Interviewer: The target is a GntR family transcriptional regulator from Burkholderiales: MYIDSSSFPLVRMGYERDKAVPVDRLLEDFSALLARGQAFVFFSDGDMAQEERSPEERKQVVLWMKARRLELKSLVRALVHAEPDAQKRAEAEAFAQMFGKAWGYPMLLVASLEEAQQRARELLGSD

The starting design is a 93-residue minibinder: QKKKKKKLKRKKKLKKLEKAFFQLFDIDDDDDDDDDDDDDDEPKRYRRYKTLKKLLVLARNLIEEMLDDPSPPWWLFFIGFLIEFLKVSLEDQ

Modelled complex:
Amino acid sequence: MYIDSSSFPLVRMGYERDKAVPVDRLLEDFSALLARGQAFVFFSDGDMAQEERSPEERKQVVLWMKARRLELKSLVRALVHAEPDAQKRAEAEAFAQMFGKAWGYPMLLVASLEEAQQRARELLGSD
Amino acid sequence: QKKKKKKLKRKKKLKKLEKAFFQLFDIDDDDDDDDDDDDDDEPKRYRRYKTLKKLLVLARNLIEEMLDDPSPPWWLFFIGFLIEFLKVSLEDQ
Repeated sequence: MYIDSSSFPLVRMGYERDKAVPVDRLLEDFSALLARGQAFVFFSDGDMAQEERSPEERKQVVLWMKARRLELKSLVRALVHAEPDAQKRAEAEAFAQMFGKAWGYPMLLVASLEEAQQRARELLGSD
Repeated sequence: QKKKKKKLKRKKKLKKLEKAFFQLFDIDDDDDDDDDDDDDDEPKRYRRYKTLKKLLVLARNLIEEMLDDPSPPWWLFFIGFLIEFLKVSLEDQ
């Protein structure tokens, strides 16, 4: 997993295995996003299941997220994930509901990356 | 067919996980009517503990169901983080 913030406040979560960064760098990048003090939206597509983290790395992320939950809730408007397959999108809706409760910001499911970016712009404009 | 039966079994397990997960937040939301600060939360802490244990079992069972899948769903990635979240939450009990 990696973050591309070059178009902030539209922030891409990328899952390409050859671009993945160490967990320490990932958390530094997340912390830098929060330090900007401005609302933003994550967007993503593709197969997140390619991301491989050890239990120790996952615990490190979880502890960081717990420590920053109020900031995440305040600044992250959503994670908008593009899944073009309507049946896969419908199956994931139950998970998306759980995501919002656990992570402190909602997950929204859309049919394309273009739609995800459009939805992200709407979320930022409606502040 | 076996593939259709496996997908239905996965869907049922995900629904069980979802229901139990919302039960956890129902327990936490009951605080609005109980003005207990810390030490007298024993029955709520016990209900929360049992729900967290159930959630951990359900989340692990869901991952085990998909171990043989050559193309697992993308949200499985987040279930691994949910398992670590549940473990951390149990340690805090």

Where do they meet?

Designer: Binder helix 1 lies along target A94, M98 and K101. Binder helix 4 covers a hydrophobic patch around target M48, F95 and W103, then reaches target K59 and K66. All structures and binding effects here are predictions, so experiments might show otherwise.

Interviewer: What does the first trial, F78M/V88I, do?

Designer: Computed binding goes down. In helix 4, binder F78 touches target M48, F95, F99, W103 and M107, while methionine reaches only M48 and F95. Binder I88 keeps valine's partners, so the missing ring is the likelier cause, though binder D92 also loses its salt bridge to target K66.

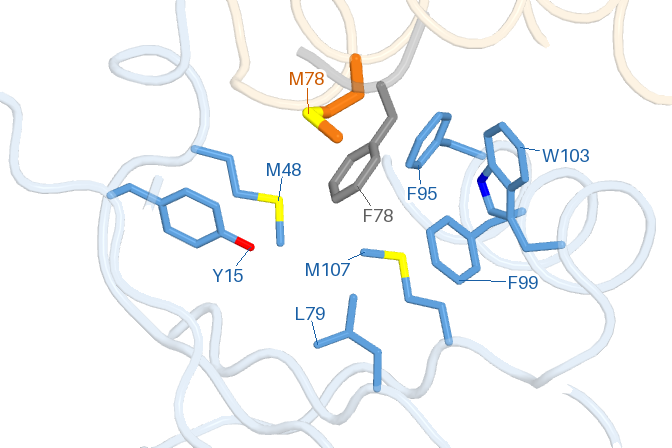
F78M near target M48, F95 and W103, with the old side chain gray, the new one orange and target residues blue. Only one of the repeated predictions is pictured each time, with dashes for its possible hydrogen bonds; the text goes by what most predictions agree on, which may be fewer bonds.

Interviewer: And F78Y/F81L?

Designer: It ranks worse than the start. Binder Y78 gains a hydrogen bond to target Y15 but loses W103, while binder L81 retains target R58, V61 and W103. The hydroxyl may suit this greasy patch poorly, or leucine may fill its space less well.

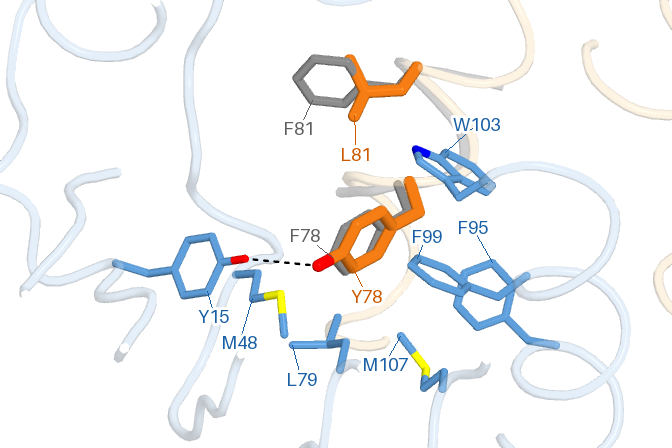
F78Y/F81L with target Y15, F95 and W103.

Interviewer: What about L14W/F85M?

Designer: This pair is predicted to boost binding and becomes the working design. In helix 1, binder W14 extends leucine's contact with target A94 to F95 and M98. In helix 4, binder M85 keeps target V62 and adds M65 and W103. A broad ring and a flexible chain plausibly cover more hydrophobic surface, but their contributions cannot be separated.

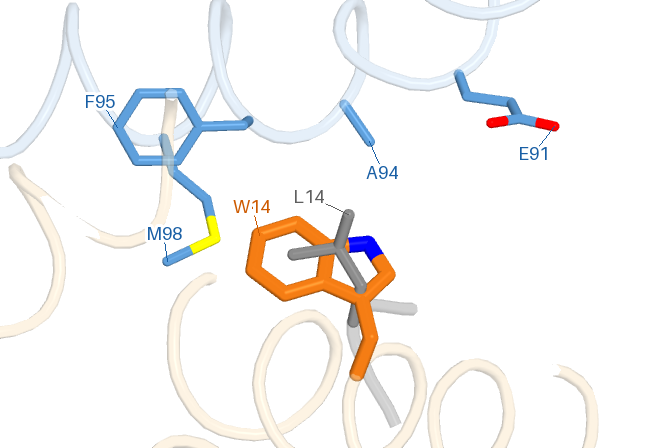
L14W beside target A94, F95 and M98.

Interviewer: How does K11A/F77R compare with that?

Designer: It is inferior by the score. Binder position 11 makes no lasting contact either way. Binder F77 rests against target M1, Y15, M48 and E51; arginine trades these for a backbone hydrogen bond to target A49 and a salt bridge with E52. Those polar links apparently cannot replace the ring.

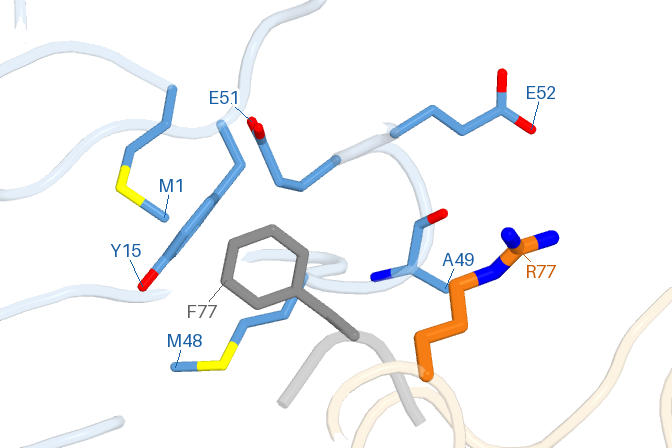
F77R among target Y15, M48, A49 and E52.

Interviewer: What happens with E18Y/D41P?

Designer: Computed binding goes down sharply. Binder E18, in helix 1, only grazes target A94 and M98, and neither new residue holds a target contact. Binder W14 also loses target F95 and M98. Proline restricts the backbone, so the loop mutation might shift the binder, though this pair cannot establish that.

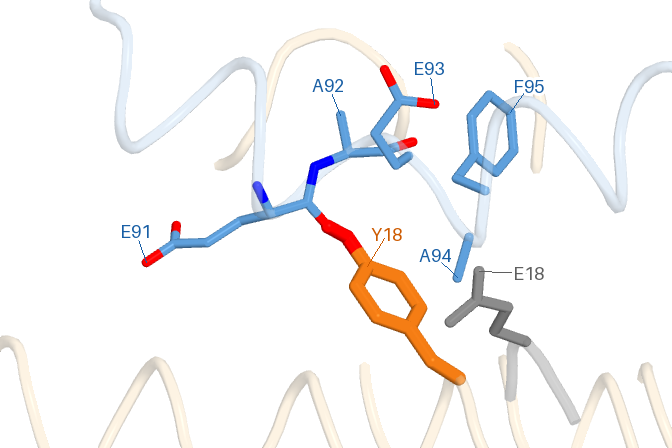
E18Y near target A94 and F95, with the old binder laid onto the new pose.

Interviewer: And K11M/E84L?

Designer: That ranks far worse, with no reliable bound arrangement to inspect. Binder K11 has no steady partner, whereas E84 in helix 4 lies against target P55, R58, K59 and V62. Removing a negative charge beside those basic residues is a plausible cost.

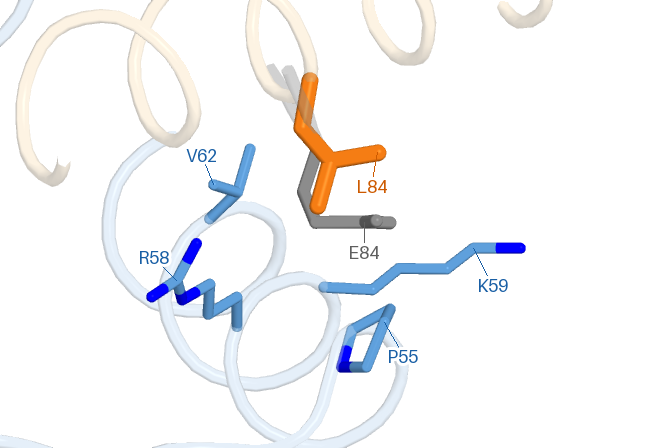
E84L with target P55, R58, K59 and V62.

Interviewer: What comes of F81K/D92R?

Designer: It is predicted to diminish binding greatly, and the binder's placement becomes uncertain. Binder F81 normally meets target R58, V61 and W103, and binder D92 pairs with target K66. Both mutations bring positive charge toward basic residues, so repulsion may contribute.

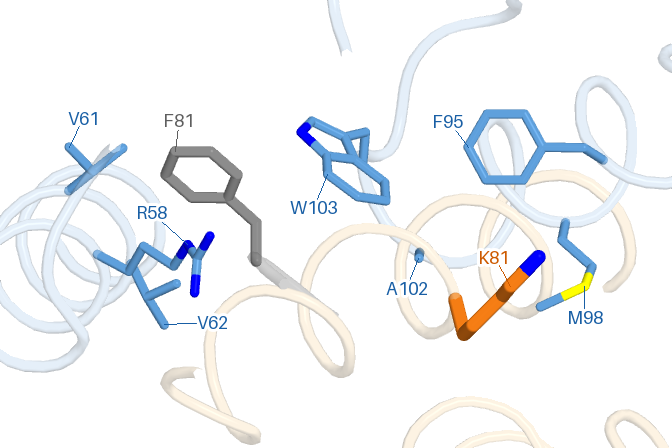
F81K near target R58, V61 and W103, with the variant laid onto the earlier design's pose.

Interviewer: How about E18V/F81W?

Designer: It ranks worse. Binder V18 settles against target A94 and M98, and binder W81 adds target R53. However, binder F77, F78 and I79 lose target M1, F99 and F95, respectively. The larger ring may unsettle its neighbours.

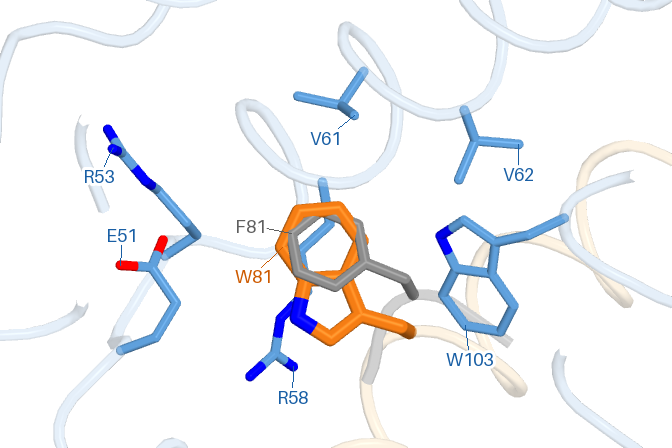
F81W beside target R53, R58, V61 and W103.

Interviewer: And F22W/L82I?

Designer: Computed binding goes down. In helix 1, binder W22 keeps target Q97 and M98 and adds K101. In helix 4, binder I82 firms up a marginal contact with target W103. These contacts do not explain the decline.

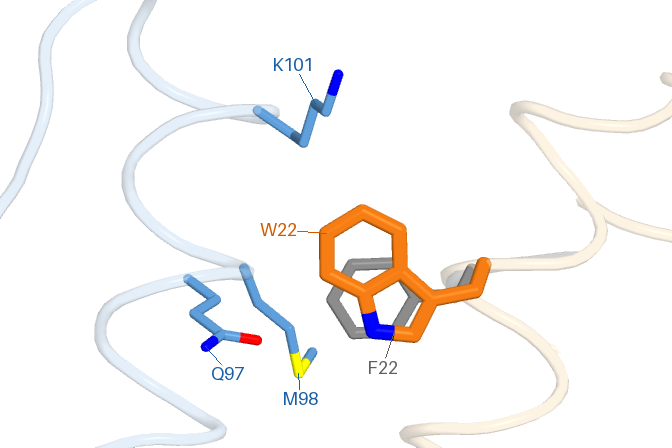
F22W with target Q97, M98 and K101.

Interviewer: Where does F78I/V88T land?

Designer: It is far inferior by the score, and no dependable complex emerges. Branched isoleucine probably cannot fill the pocket that holds binder F78, while threonine puts a hydroxyl where binder V88 meets the nonpolar target V62 and L63. Either could hurt.

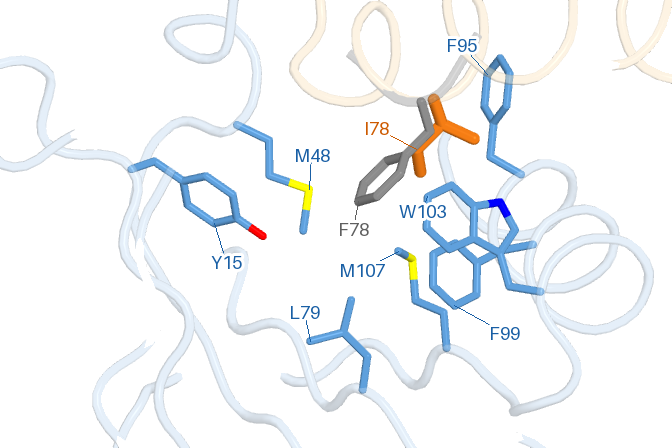
F78I among target M48, L79, F95 and F99.

Interviewer: What does F78M/M85Y do?

Designer: Computed binding goes down steeply. Binder M78 again holds only target M48 and F95. Binder Y85 gives up target M65 while gaining K66 and A102. Those additions seem unable to offset an underfilled pocket, and tyrosine may carry its own cost.

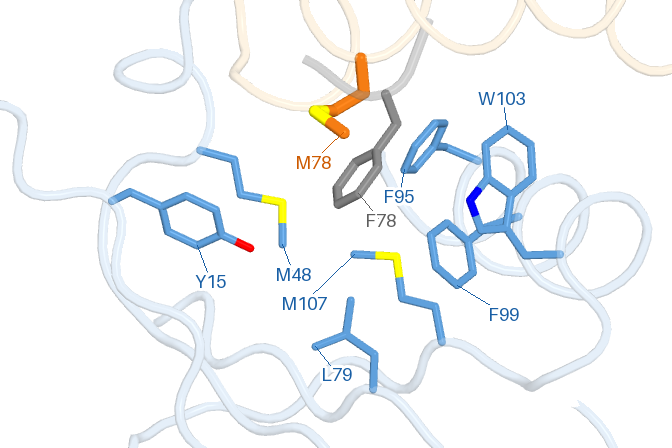
F78M with target M48, F95, F99 and M107.

Interviewer: And F22A/G80A?

Designer: The pair ranks worse. Binder A22 loses the ring's contacts with target Q97 and M98 and merely brushes K101. Binder A80, in helix 4, gains a firmer contact with target R58, but an added methyl probably cannot repay a lost ring.

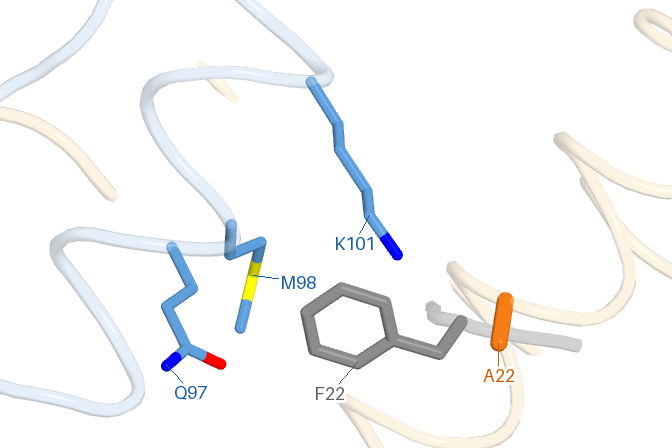
F22A near target Q97, M98 and K101.

Interviewer: What happens with E18Y/D33E?

Designer: Computed binding goes up, and both mutations join the working design. Where glutamate only skims the surface, binder Y18 lies against target A94 and M98 and hydrogen-bonds to Q97. Binder position 33, in helix 2, has no stable partner before or after. That suggests tyrosine supplies the gain and D41P caused the earlier setback, although E18Y never appears alone.

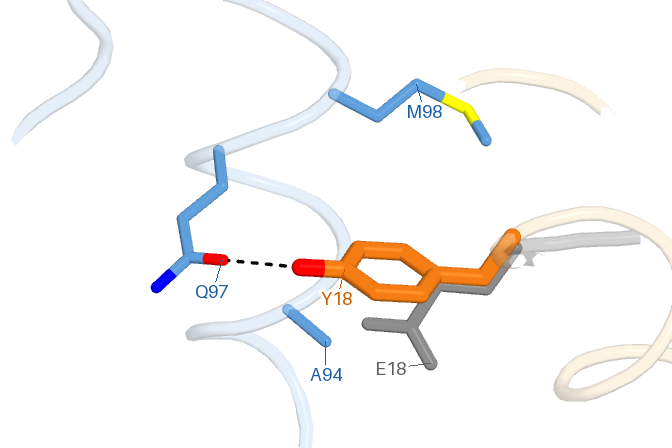
E18Y beside target A94, Q97 and M98.

Interviewer: How does W14F/W74L fare against that design?

Designer: It ranks far worse. Binder F14 keeps tryptophan's partners. Binder W74, in helix 4, touches target M48, H81, A92, M107 and L109 and hydrogen-bonds to E83; leucine retains only M48 and A92. Losing that reach to the target's strands is the likelier problem.

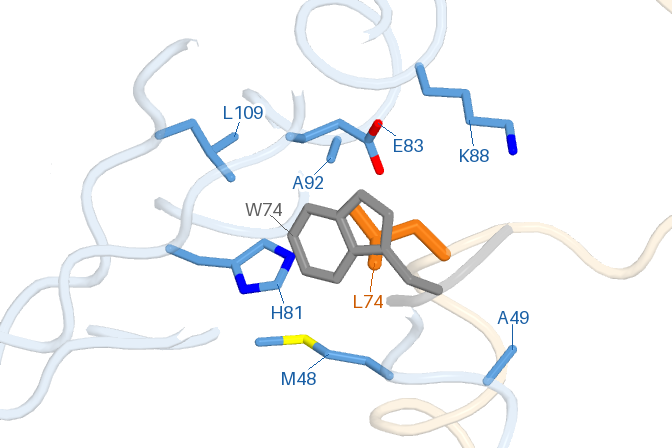
W74L among target M48, H81, E83 and L109.

Interviewer: And K50R/F78M?

Designer: It is predicted to diminish binding substantially. Binder position 50, in helix 3, makes no sustained contact with either side chain. Binder M78 keeps target M48, F95 and F99 but loses L79, W103 and M107, again pointing to incomplete filling.

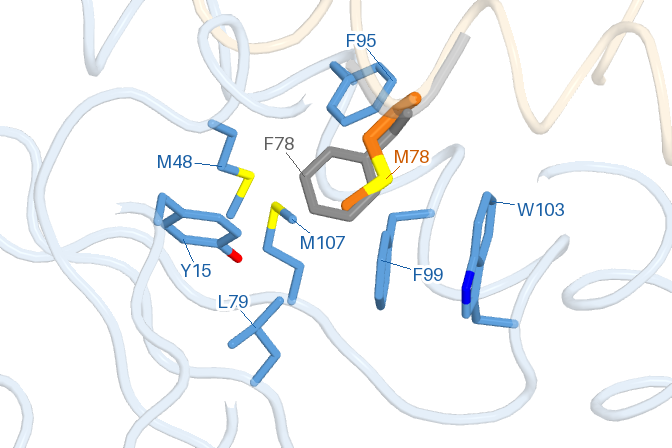
F78M near target L79, F99, W103 and M107.

Interviewer: What about W74L/M85Y?

Designer: By the score, it is far inferior. Binder L74 loses target M107, L109 and the hydrogen bond to E83. Binder Y85 keeps only target V62, losing M65 and W103. Helix 4 appears to loosen in both places.

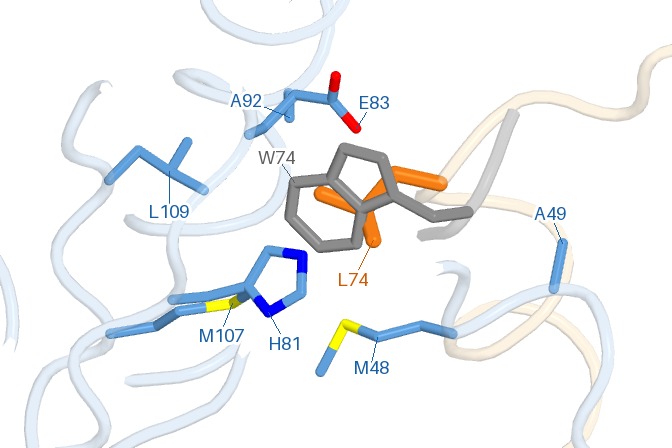
W74L with target H81, E83, M107 and L109.

Interviewer: And W74Y/D92E?

Designer: Computed binding goes down a long way. Binder E92 preserves the salt bridge to target K66. Binder Y74 hydrogen-bonds to target H81 and E83 but misses M107 and L109, while binder F78 loses target F99 and W103. Hydrogen bonding seems insufficient without tryptophan's shape.

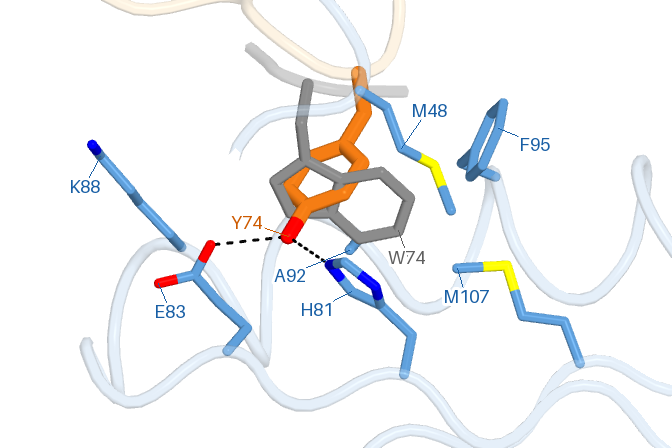
W74Y beside target H81, E83, F95 and M107.

Interviewer: What does M85Q/E91G do?

Designer: It ranks worse. Binder Q85 hydrogen-bonds to target W103 and the A102 backbone but loses M65. Glycine removes binder E91's salt bridge with target K59 and may destabilize helix 4. Either mutation could be responsible.

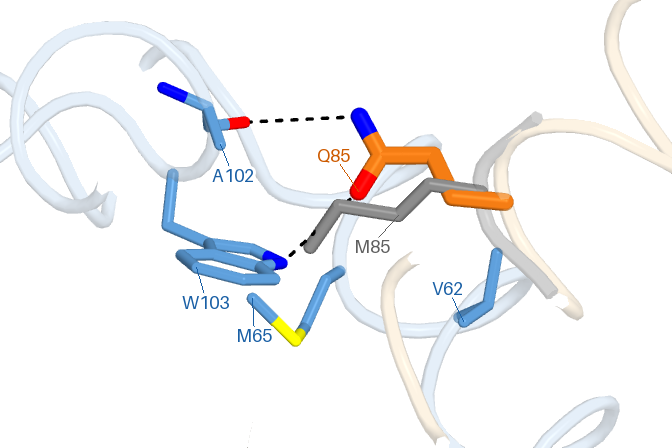
M85Q among target V62, M65, A102 and W103.

Interviewer: How about F78Q/F81L?

Designer: It is predicted to diminish binding greatly, leaving no trustworthy placement. Both binder rings that meet target W103 are gone, and burying glutamine's polar amide in a hydrophobic pocket is probably costly.

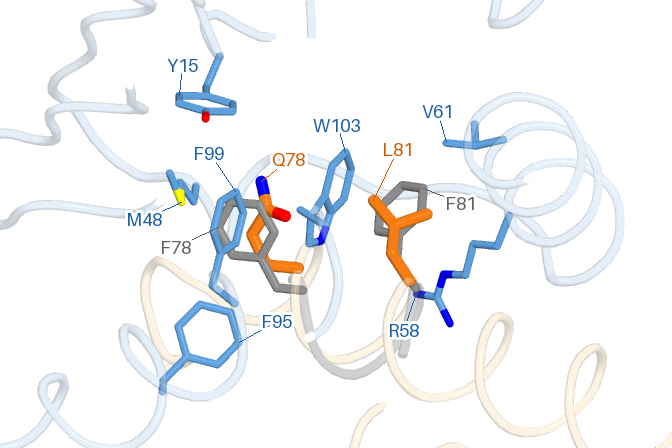
F78Q/F81L with target R58, V61, F95 and W103.

Interviewer: Which design is best overall?

Designer: The one carrying L14W/E18Y/D33E/F85M, which ranks far better than the start and has a confidently predicted interface: QKKKKKKLKRKKKWKKLYKAFFQLFDIDDDDDEDDDDDDDDEPKRYRRYKTLKKLLVLARNLIEEMLDDPSPPWWLFFIGFLIEMLKVSLEDQ

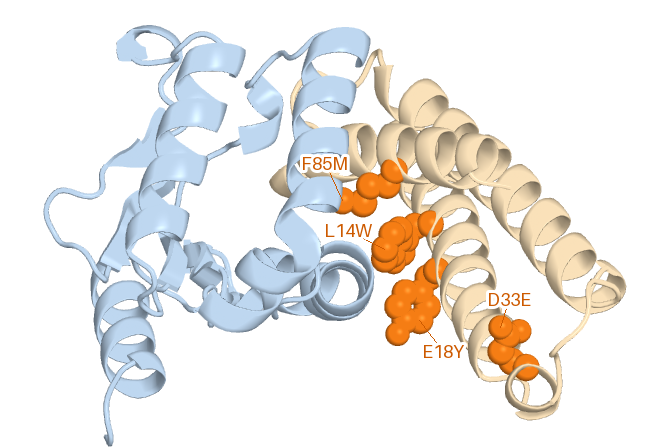
The final complex, with the target pale blue, the binder pale orange and the side chains of L14W/E18Y/D33E/F85M as orange spheres.

Interviewer: So what does this target want from a binder?

Designer: The predictions favor an aromatic core on binder helix 4: tryptophan at 74 to reach the target's strands and E83, phenylalanine at 78 to fill the hydrophobic pocket, and phenylalanines at 77 and 81 alongside. Further along, they favor flexible methionine at 85 and acidic residues at 84, 91 and 92, facing target R58, K59 and K66. On helix 1, binder W14, Y18 and F22 suit the surface around target M98.

Because mutations come in pairs, these individual preferences are inferences. The predictions argue against shrinking the core rings, making them polar, or adding positive charge beside the target's basic residues. Extra bulk at binder 22 or 81 shows no benefit either, and new hydrogen bonds appear to help only when the hydrophobic fit is kept.